# Nanobody substitutions at a site on an HrpA C-terminal domain protein

The target was an RNA helicase HrpA C-terminal domain-containing protein of unclassified origin, possibly represented here by a single domain.

Target sequence: MGTVLERHHAIRKRTGGSVSLAMVNALSDIREQLDGLVYPGFVSATPADRLEELPRYLAGIERRLDRLEREPGRDAEPHRAVRRWWERYLERRAQHERKGVNDPALAHFRWLVEEYRISQFAQDLGTRERVSERRLAEAWDEVR

Starting nanobody (VHH) sequence: EVQLVESGGGLVQAGGSLRLSCVASGITIEGRKMAWYRQPPGNERDWVATILREILAYADSVKGRFTVSRDNAKNTLYLQMNSLEPEDTATYYCWDDRDDIWGQGTLVTVSS

The site comprised a loop (Ser18, Val19, Ser20) and a helical surface presenting hydrophobic Leu21, Val24 and Leu27, polar Thr15, Asn25 and Ser28, and charged Arg12, Arg31, Glu32 and Asp35. The starting binder engaged it mainly through CDR2. Numbering is sequential along each chain and follows no antibody scheme. All structures and binding effects were predicted by computation, and none was measured.

## 1. Arg53→Met + Ile55→Pro

With Arg53→Met + Ile55→Pro in CDR2, the modelled interface deteriorated sharply relative to the starting design. Binder Arg53 had rested against target Glu32, and Ile55 against Val24, Leu27 and Ser28. The mutant could not be placed reliably. Losing a positive charge or constraining the loop with proline may have been responsible.

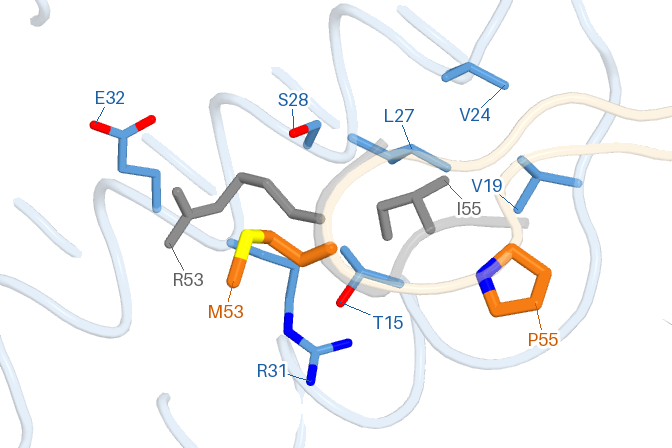
Arg53→Met + Ile55→Pro laid onto the earlier pose near target Val24, Leu27 and Glu32, with old side chains gray, new ones orange and target residues blue. These views use one predicted model apiece and draw its polar contacts as dashes; the discussion ignores those that don't recur across predictions.

## 2. Thr50→Glu + Tyr58→His

The CDR2 mutant Thr50→Glu + Tyr58→His was expected to be a much weaker binder. Thr50 had contacted target Leu21, and Tyr58 target Ser18. No dependable binding mode emerged. A carboxylate beside hydrophobic Leu21 was plausibly costly, although neither substitution was tested alone.

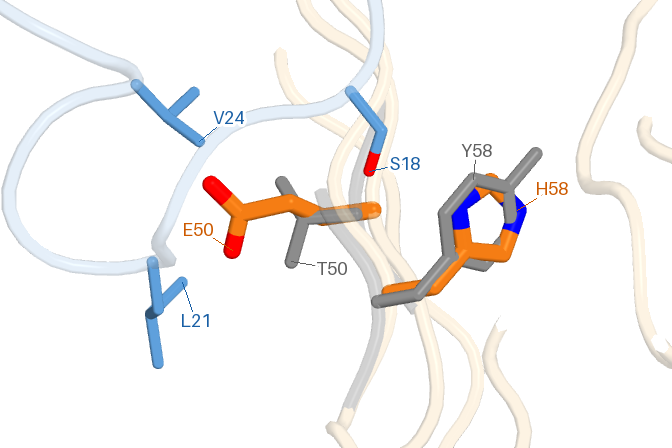
Thr50→Glu + Tyr58→His laid onto the earlier pose, with target Ser18, Leu21 and Val24.

## 3. Glu54→Asp

Glu54→Asp improved the modelled interface and became the running best. In CDR2, Glu54 had formed a salt bridge with target Arg31 while lying near the like-charged Asp35. The shorter aspartate gave up packing against Arg31 but bridged to both Arg31 and Arg12, suggesting a better-placed negative charge.

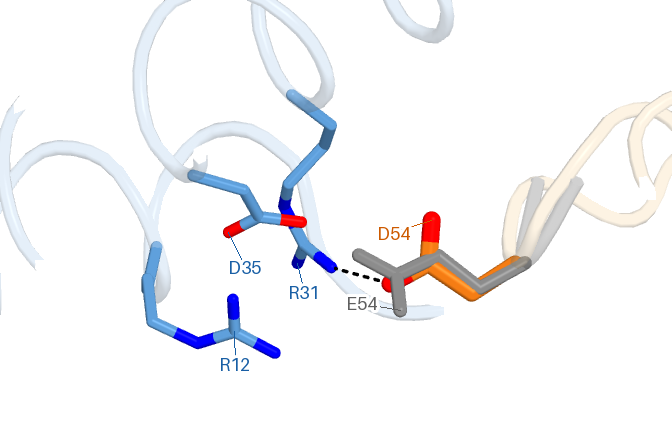
Glu54→Asp with target Arg12, Arg31 and Asp35.

## 4. Glu30→Arg + Leu56→Thr

Glu30→Arg + Leu56→Thr left the modelled interface about as good as before and was not retained. CDR1 position 30 made no persistent target contact with either charge. Thr56 in CDR2 kept leucine's hydrogen bond to target Val19, which involved only backbone atoms. Binder Ala57 gained contact with target Leu21, without evident benefit.

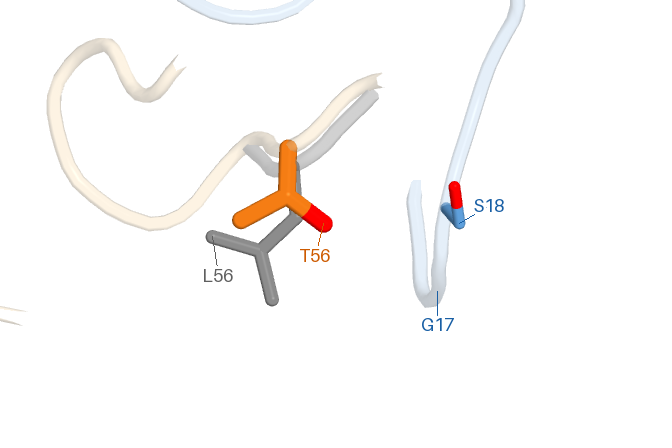
Leu56→Thr with target Gly17 and Ser18.

## 5. Thr28→Ile + Leu56→Ile

The Thr28→Ile + Leu56→Ile mutant was expected to be a stronger binder and became the running best, with Asp54 retained. Position 28 in CDR1 had no lasting target contact before or after. Ile56 lost the backbone hydrogen bond and only grazed target Val19. Binder Ile55 now reached Val19, while Arg53 left target Ser28. The β-branched Ile56 may have adjusted the loop in favor of hydrophobic packing, but the two substitutions were not separated.

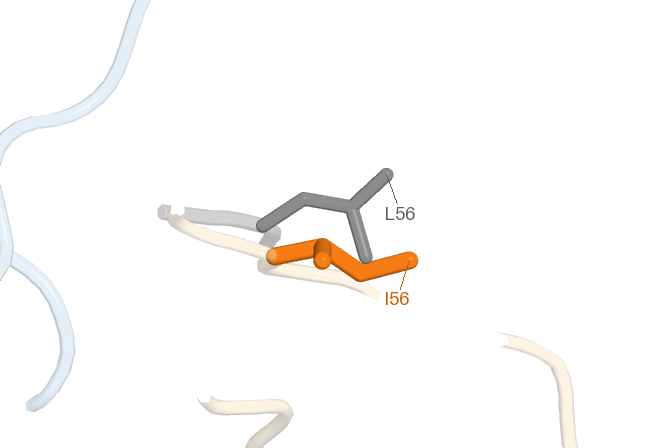
Leu56→Ile, with no target residue near enough to be drawn.

## 6. Arg53→Tyr + Ile56→Phe

Arg53→Tyr + Ile56→Phe caused a large deterioration of the modelled interface. In the running best, Arg53 formed a salt bridge with target Glu32, whereas neutral Tyr53 lay against Arg31. Phe56 made backbone hydrogen bonds to target Gly17 and Val19, and binder Asp54 also bonded to Gly17. Binder Thr50, Asp54 and Ile55 lost target Leu21, Arg12 and Val19, respectively. The binder appeared to have shifted, gaining backbone bonds that did not repay these losses.

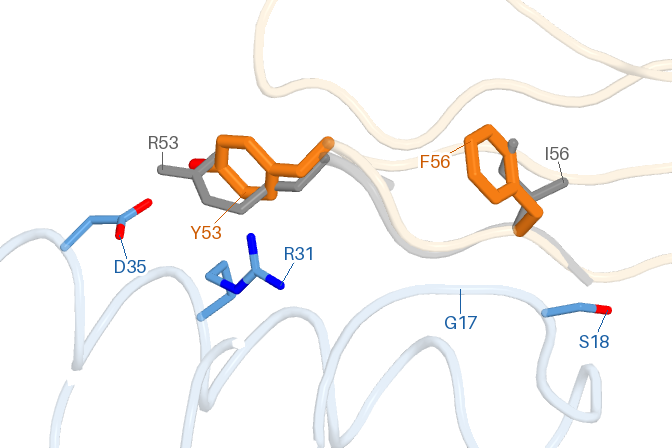
Arg53→Tyr + Ile56→Phe with target Gly17, Ser18 and Arg31, the old binder laid onto the new pose.

## 7. Arg53→Tyr + Ala57→Met

Combining Arg53→Tyr + Ala57→Met gave what was expected to be a far weaker binder. Arg53 had paired with target Glu32, and Ala57 in CDR2 had sat against Val19. The mutant's placement was uncertain. Tyrosine could not preserve the ion pair, and methionine may have been too large for alanine's space.

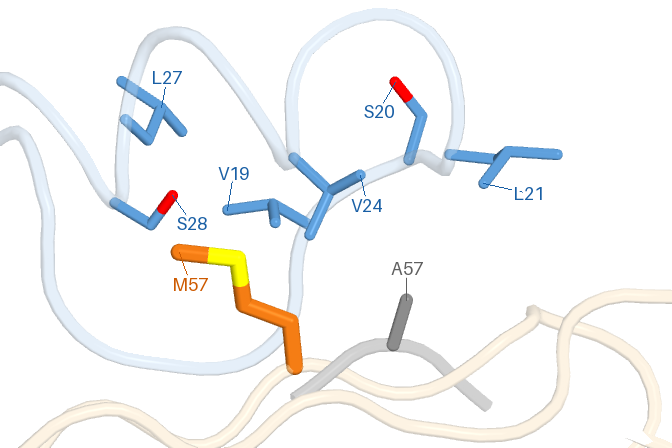
Ala57→Met with target Val19, Ser20, Leu21 and Val24.

## 8. Glu30→Ser

After Glu30→Ser, the modelled interface was essentially unchanged, and the running best stood. Neither side chain engaged the target consistently, so the charge at this CDR1 position seemed unimportant.

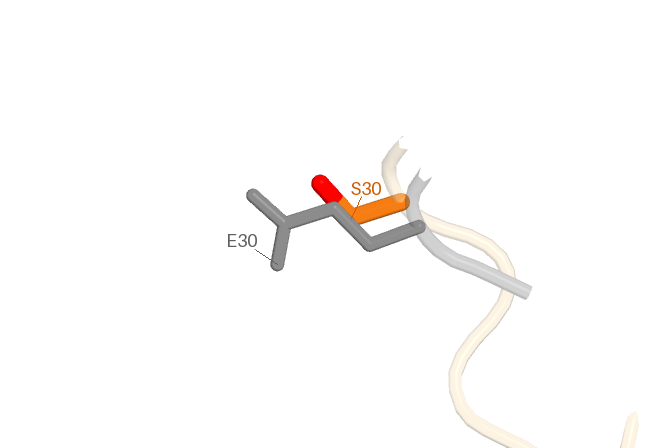
Glu30→Ser, with no target residue within drawing range.

## 9. Leu52→Phe

On substituting Leu52→Phe in CDR2, the modelled interface deteriorated greatly. Both side chains contacted target Val24, Asn25 and Ser28, so the direct contacts did not explain the result. Nearby, binder Ile55 lost target Val19 and Arg53 regained Ser28, hinting that the larger, rigid ring displaced the loop.

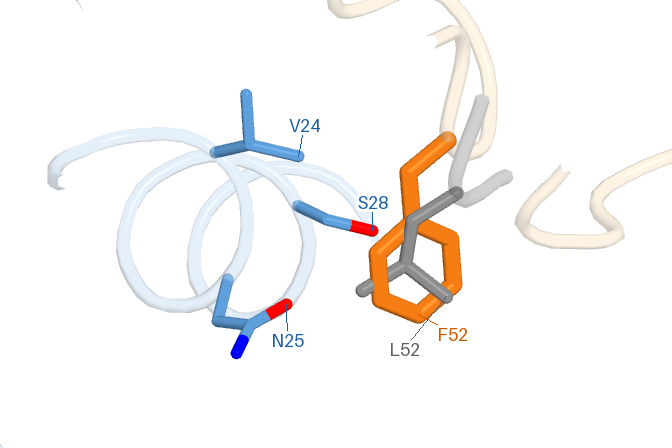
Leu52→Phe with target Val24, Asn25 and Ser28.

## 10. Leu52→Ser + Ile55→Val

Leu52→Ser + Ile55→Val was expected to yield a much weaker binder. Leu52 had covered target Val24, Asn25 and Ser28, and Ile55 had spanned Val19, Val24, Leu27, Ser28 and Arg31. No trustworthy complex was obtained. Shortening both side chains probably removed too much nonpolar surface around Val24.

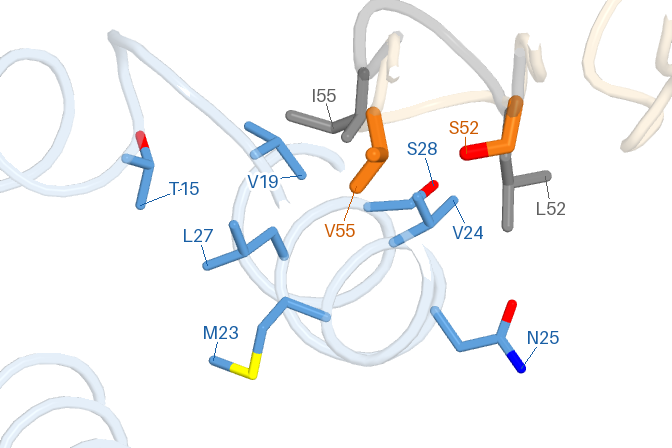
Leu52→Ser + Ile55→Val laid onto the earlier pose, with target Val19, Val24, Leu27 and Ser28.

## 11. Leu52→Gln

With Leu52→Gln alone, the modelled interface deteriorated severely. Gln52 kept contact with target Ser28 but lost Val24 and Asn25, and binder Ile55 parted from target Val19. Glutamine is close to leucine in size, which suggested that its polar amide was a poor partner for Val24.

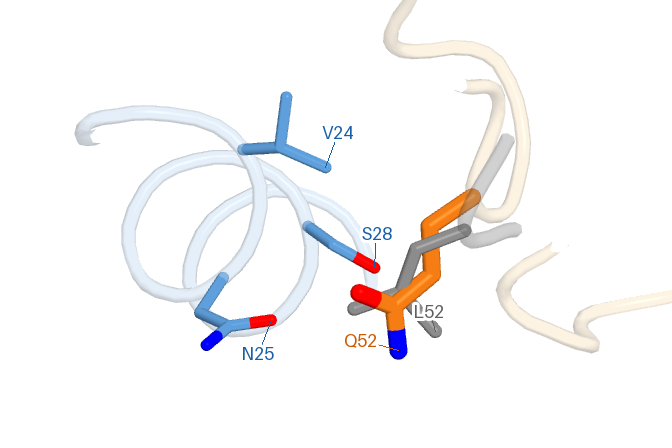
Leu52→Gln with target Val24, Asn25 and Ser28.

## 12. Ile55→Thr

Ile55→Thr was expected to bind about as well as the running best and was not carried forward. Thr55 still touched target Val19, Val24 and Ser28, lost Leu27, and hydrogen-bonded to Arg31. Binder Arg53 and the Leu52 backbone gained hydrogen bonds to target Ser28, while Asp54 lost its salt bridges. The new polar contacts may have roughly offset the losses.

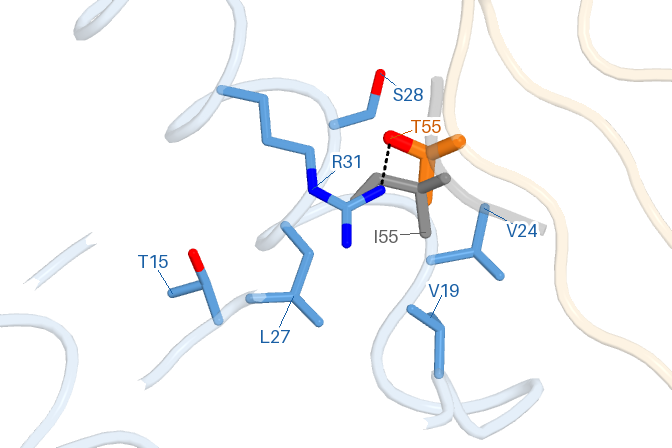
Ile55→Thr with target Val19, Val24, Leu27, Ser28 and Arg31.

## 13. Asp54→Glu + Ile56→Tyr

In the Asp54→Glu + Ile56→Tyr mutant, the modelled interface deteriorated sharply. Glu54, like Asp54 in the running best, bridged to target Arg12 and Arg31 and lay near Asp35. Tyr56 restored the backbone bond to target Val19. Binder Ala57 moved from Val19 to Leu21, and Tyr58 met target Ser18. These modest changes did not readily account for so large a decline, and neither substitution could be singled out.

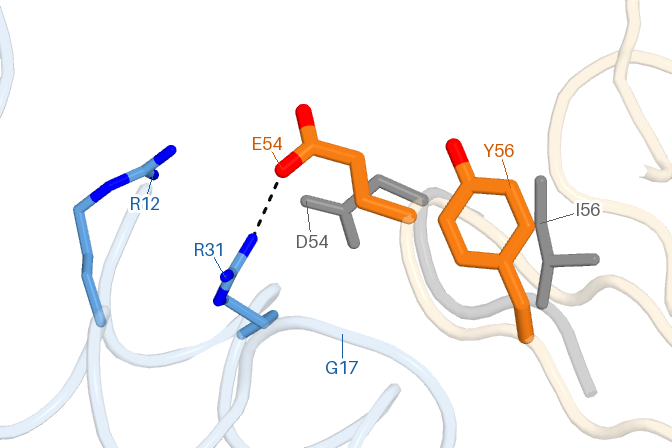
Asp54→Glu + Ile56→Tyr with target Arg12, Gly17 and Arg31.

## 14. Leu52→Ile + Ile56→Thr

The nanobody carrying Leu52→Ile + Ile56→Thr was expected to be a far weaker binder. Leu52 had fitted against target Val24, Asn25 and Ser28, while Ile56 had only brushed Val19. The new contacts could not be assigned reliably. Isoleucine preserves leucine's size and hydrophobicity, so any cost at position 52 probably reflected its branching nearer the backbone.

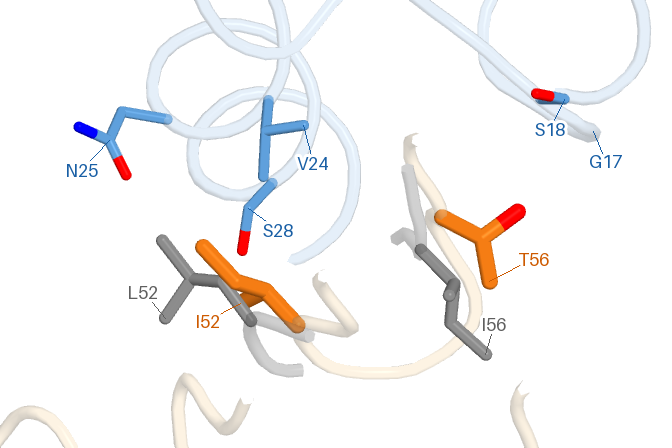
Leu52→Ile + Ile56→Thr with target Gly17, Ser18, Val24, Asn25 and Ser28.

## 15. Leu52→His + Ile55→Trp

Leu52→His + Ile55→Trp led to a severe deterioration of the modelled interface. Both original aliphatic side chains had lain against target Val24 and Ser28, and the mutant found no convincing orientation. A polar imidazole and a bulky indole may have been unable to share that stretch of helix.

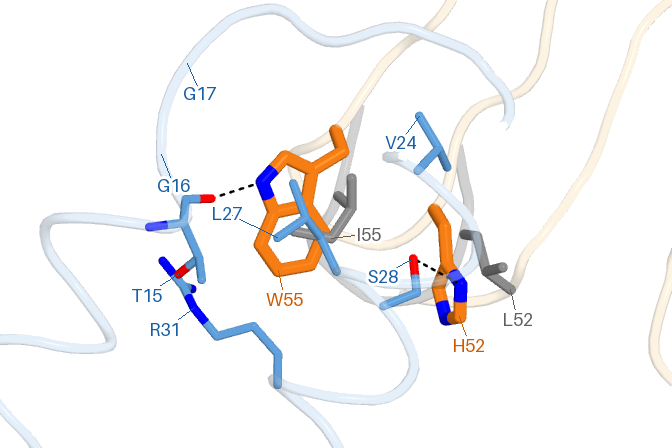
Leu52→His + Ile55→Trp with target Thr15, Val24, Leu27, Ser28 and Arg31.

## 16. Leu52→Asn + Arg53→Tyr

With Leu52→Asn + Arg53→Tyr, the nanobody was expected to be a weaker binder. Asn52 replaced leucine's packing with a hydrogen bond to target Ser28, and Tyr53 traded the Glu32 salt bridge for contact with Arg31. Binder Asp54 and Ile56 gained backbone bonds to target Gly17, and Ile56 also to Val19. Asp54 lost target Arg12, and Ile55 lost Val19 and Ser28. The pattern resembled mutant 6, suggesting a similar shift associated with Tyr53.

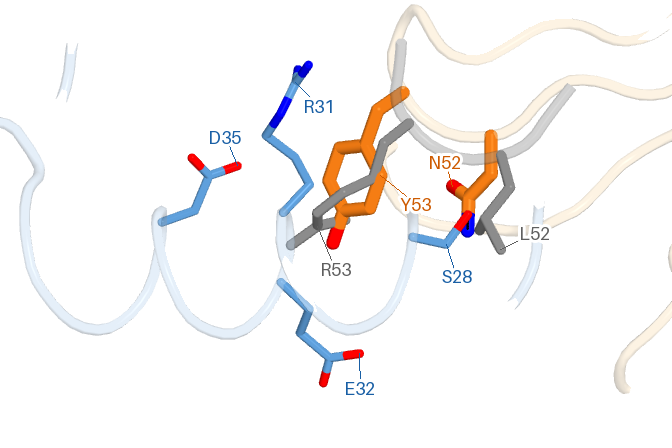
Leu52→Asn + Arg53→Tyr with target Ser28, Arg31 and Glu32, the old binder laid onto the new pose.

## 17. Ile56→Thr

With Ile56→Thr alone, the modelled interface deteriorated, and the running best was kept. Thr56 exchanged a marginal touch on target Val19 for a backbone hydrogen bond, and binder Tyr58 gained contact with target Ser18. These gains did not explain the decline. Isoleucine may have acted indirectly, through the conformation of CDR2.

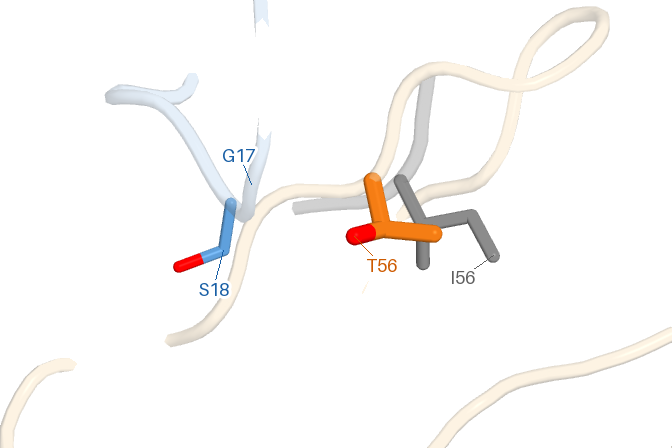
Ile56→Thr with target Gly17 and Ser18.

## Overall best design and site preferences

The overall best was mutant 5, carrying Thr28→Ile + Glu54→Asp + Leu56→Ile. It was expected to be a much stronger binder than the starting design, although its interface was predicted with only moderate confidence.

Final sequence: EVQLVESGGGLVQAGGSLRLSCVASGIIIEGRKMAWYRQPPGNERDWVATILRDIIAYADSVKGRFTVSRDNAKNTLYLQMNSLEPEDTATYYCWDDRDDIWGQGTLVTVSS

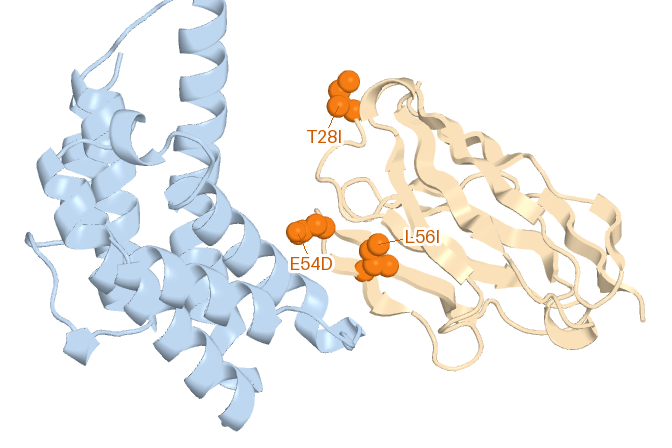
The final complex, with the target pale blue, the binder pale orange and the side chains of Thr28→Ile + Glu54→Asp + Leu56→Ile as orange spheres.

The predictions favored an interface carried by CDR2, with compact side chains on the target's hydrophobic patch. Binder position 52 preferred leucine against target Val24, Asn25 and Ser28, and every mutant replacing it fared worse. Position 55 accepted isoleucine or threonine, while small Thr50 and Ala57 met target Leu21 and Val19. Complementary charges flanked this core, with binder Arg53 facing target Glu32 and Asp54 facing Arg12 and Arg31, although Arg53 was never substituted alone. Position 56 preferred isoleucine to threonine despite scant contact. Outside CDR2, binder Lys33, Trp47 and Lys63 contacted target Asn25, Leu21 and Ser18, respectively, but were not varied.

The predictions disfavored aromatic or polar residues at binder position 52. On the weaker evidence of paired substitutions, they also disfavored an acid at 50, loss of arginine at 53, proline or tryptophan at 55, aromatics at 56 and added bulk at 57. Extra backbone hydrogen bonds to target Gly17 or Val19 did not compensate for disturbed packing and charge pairing.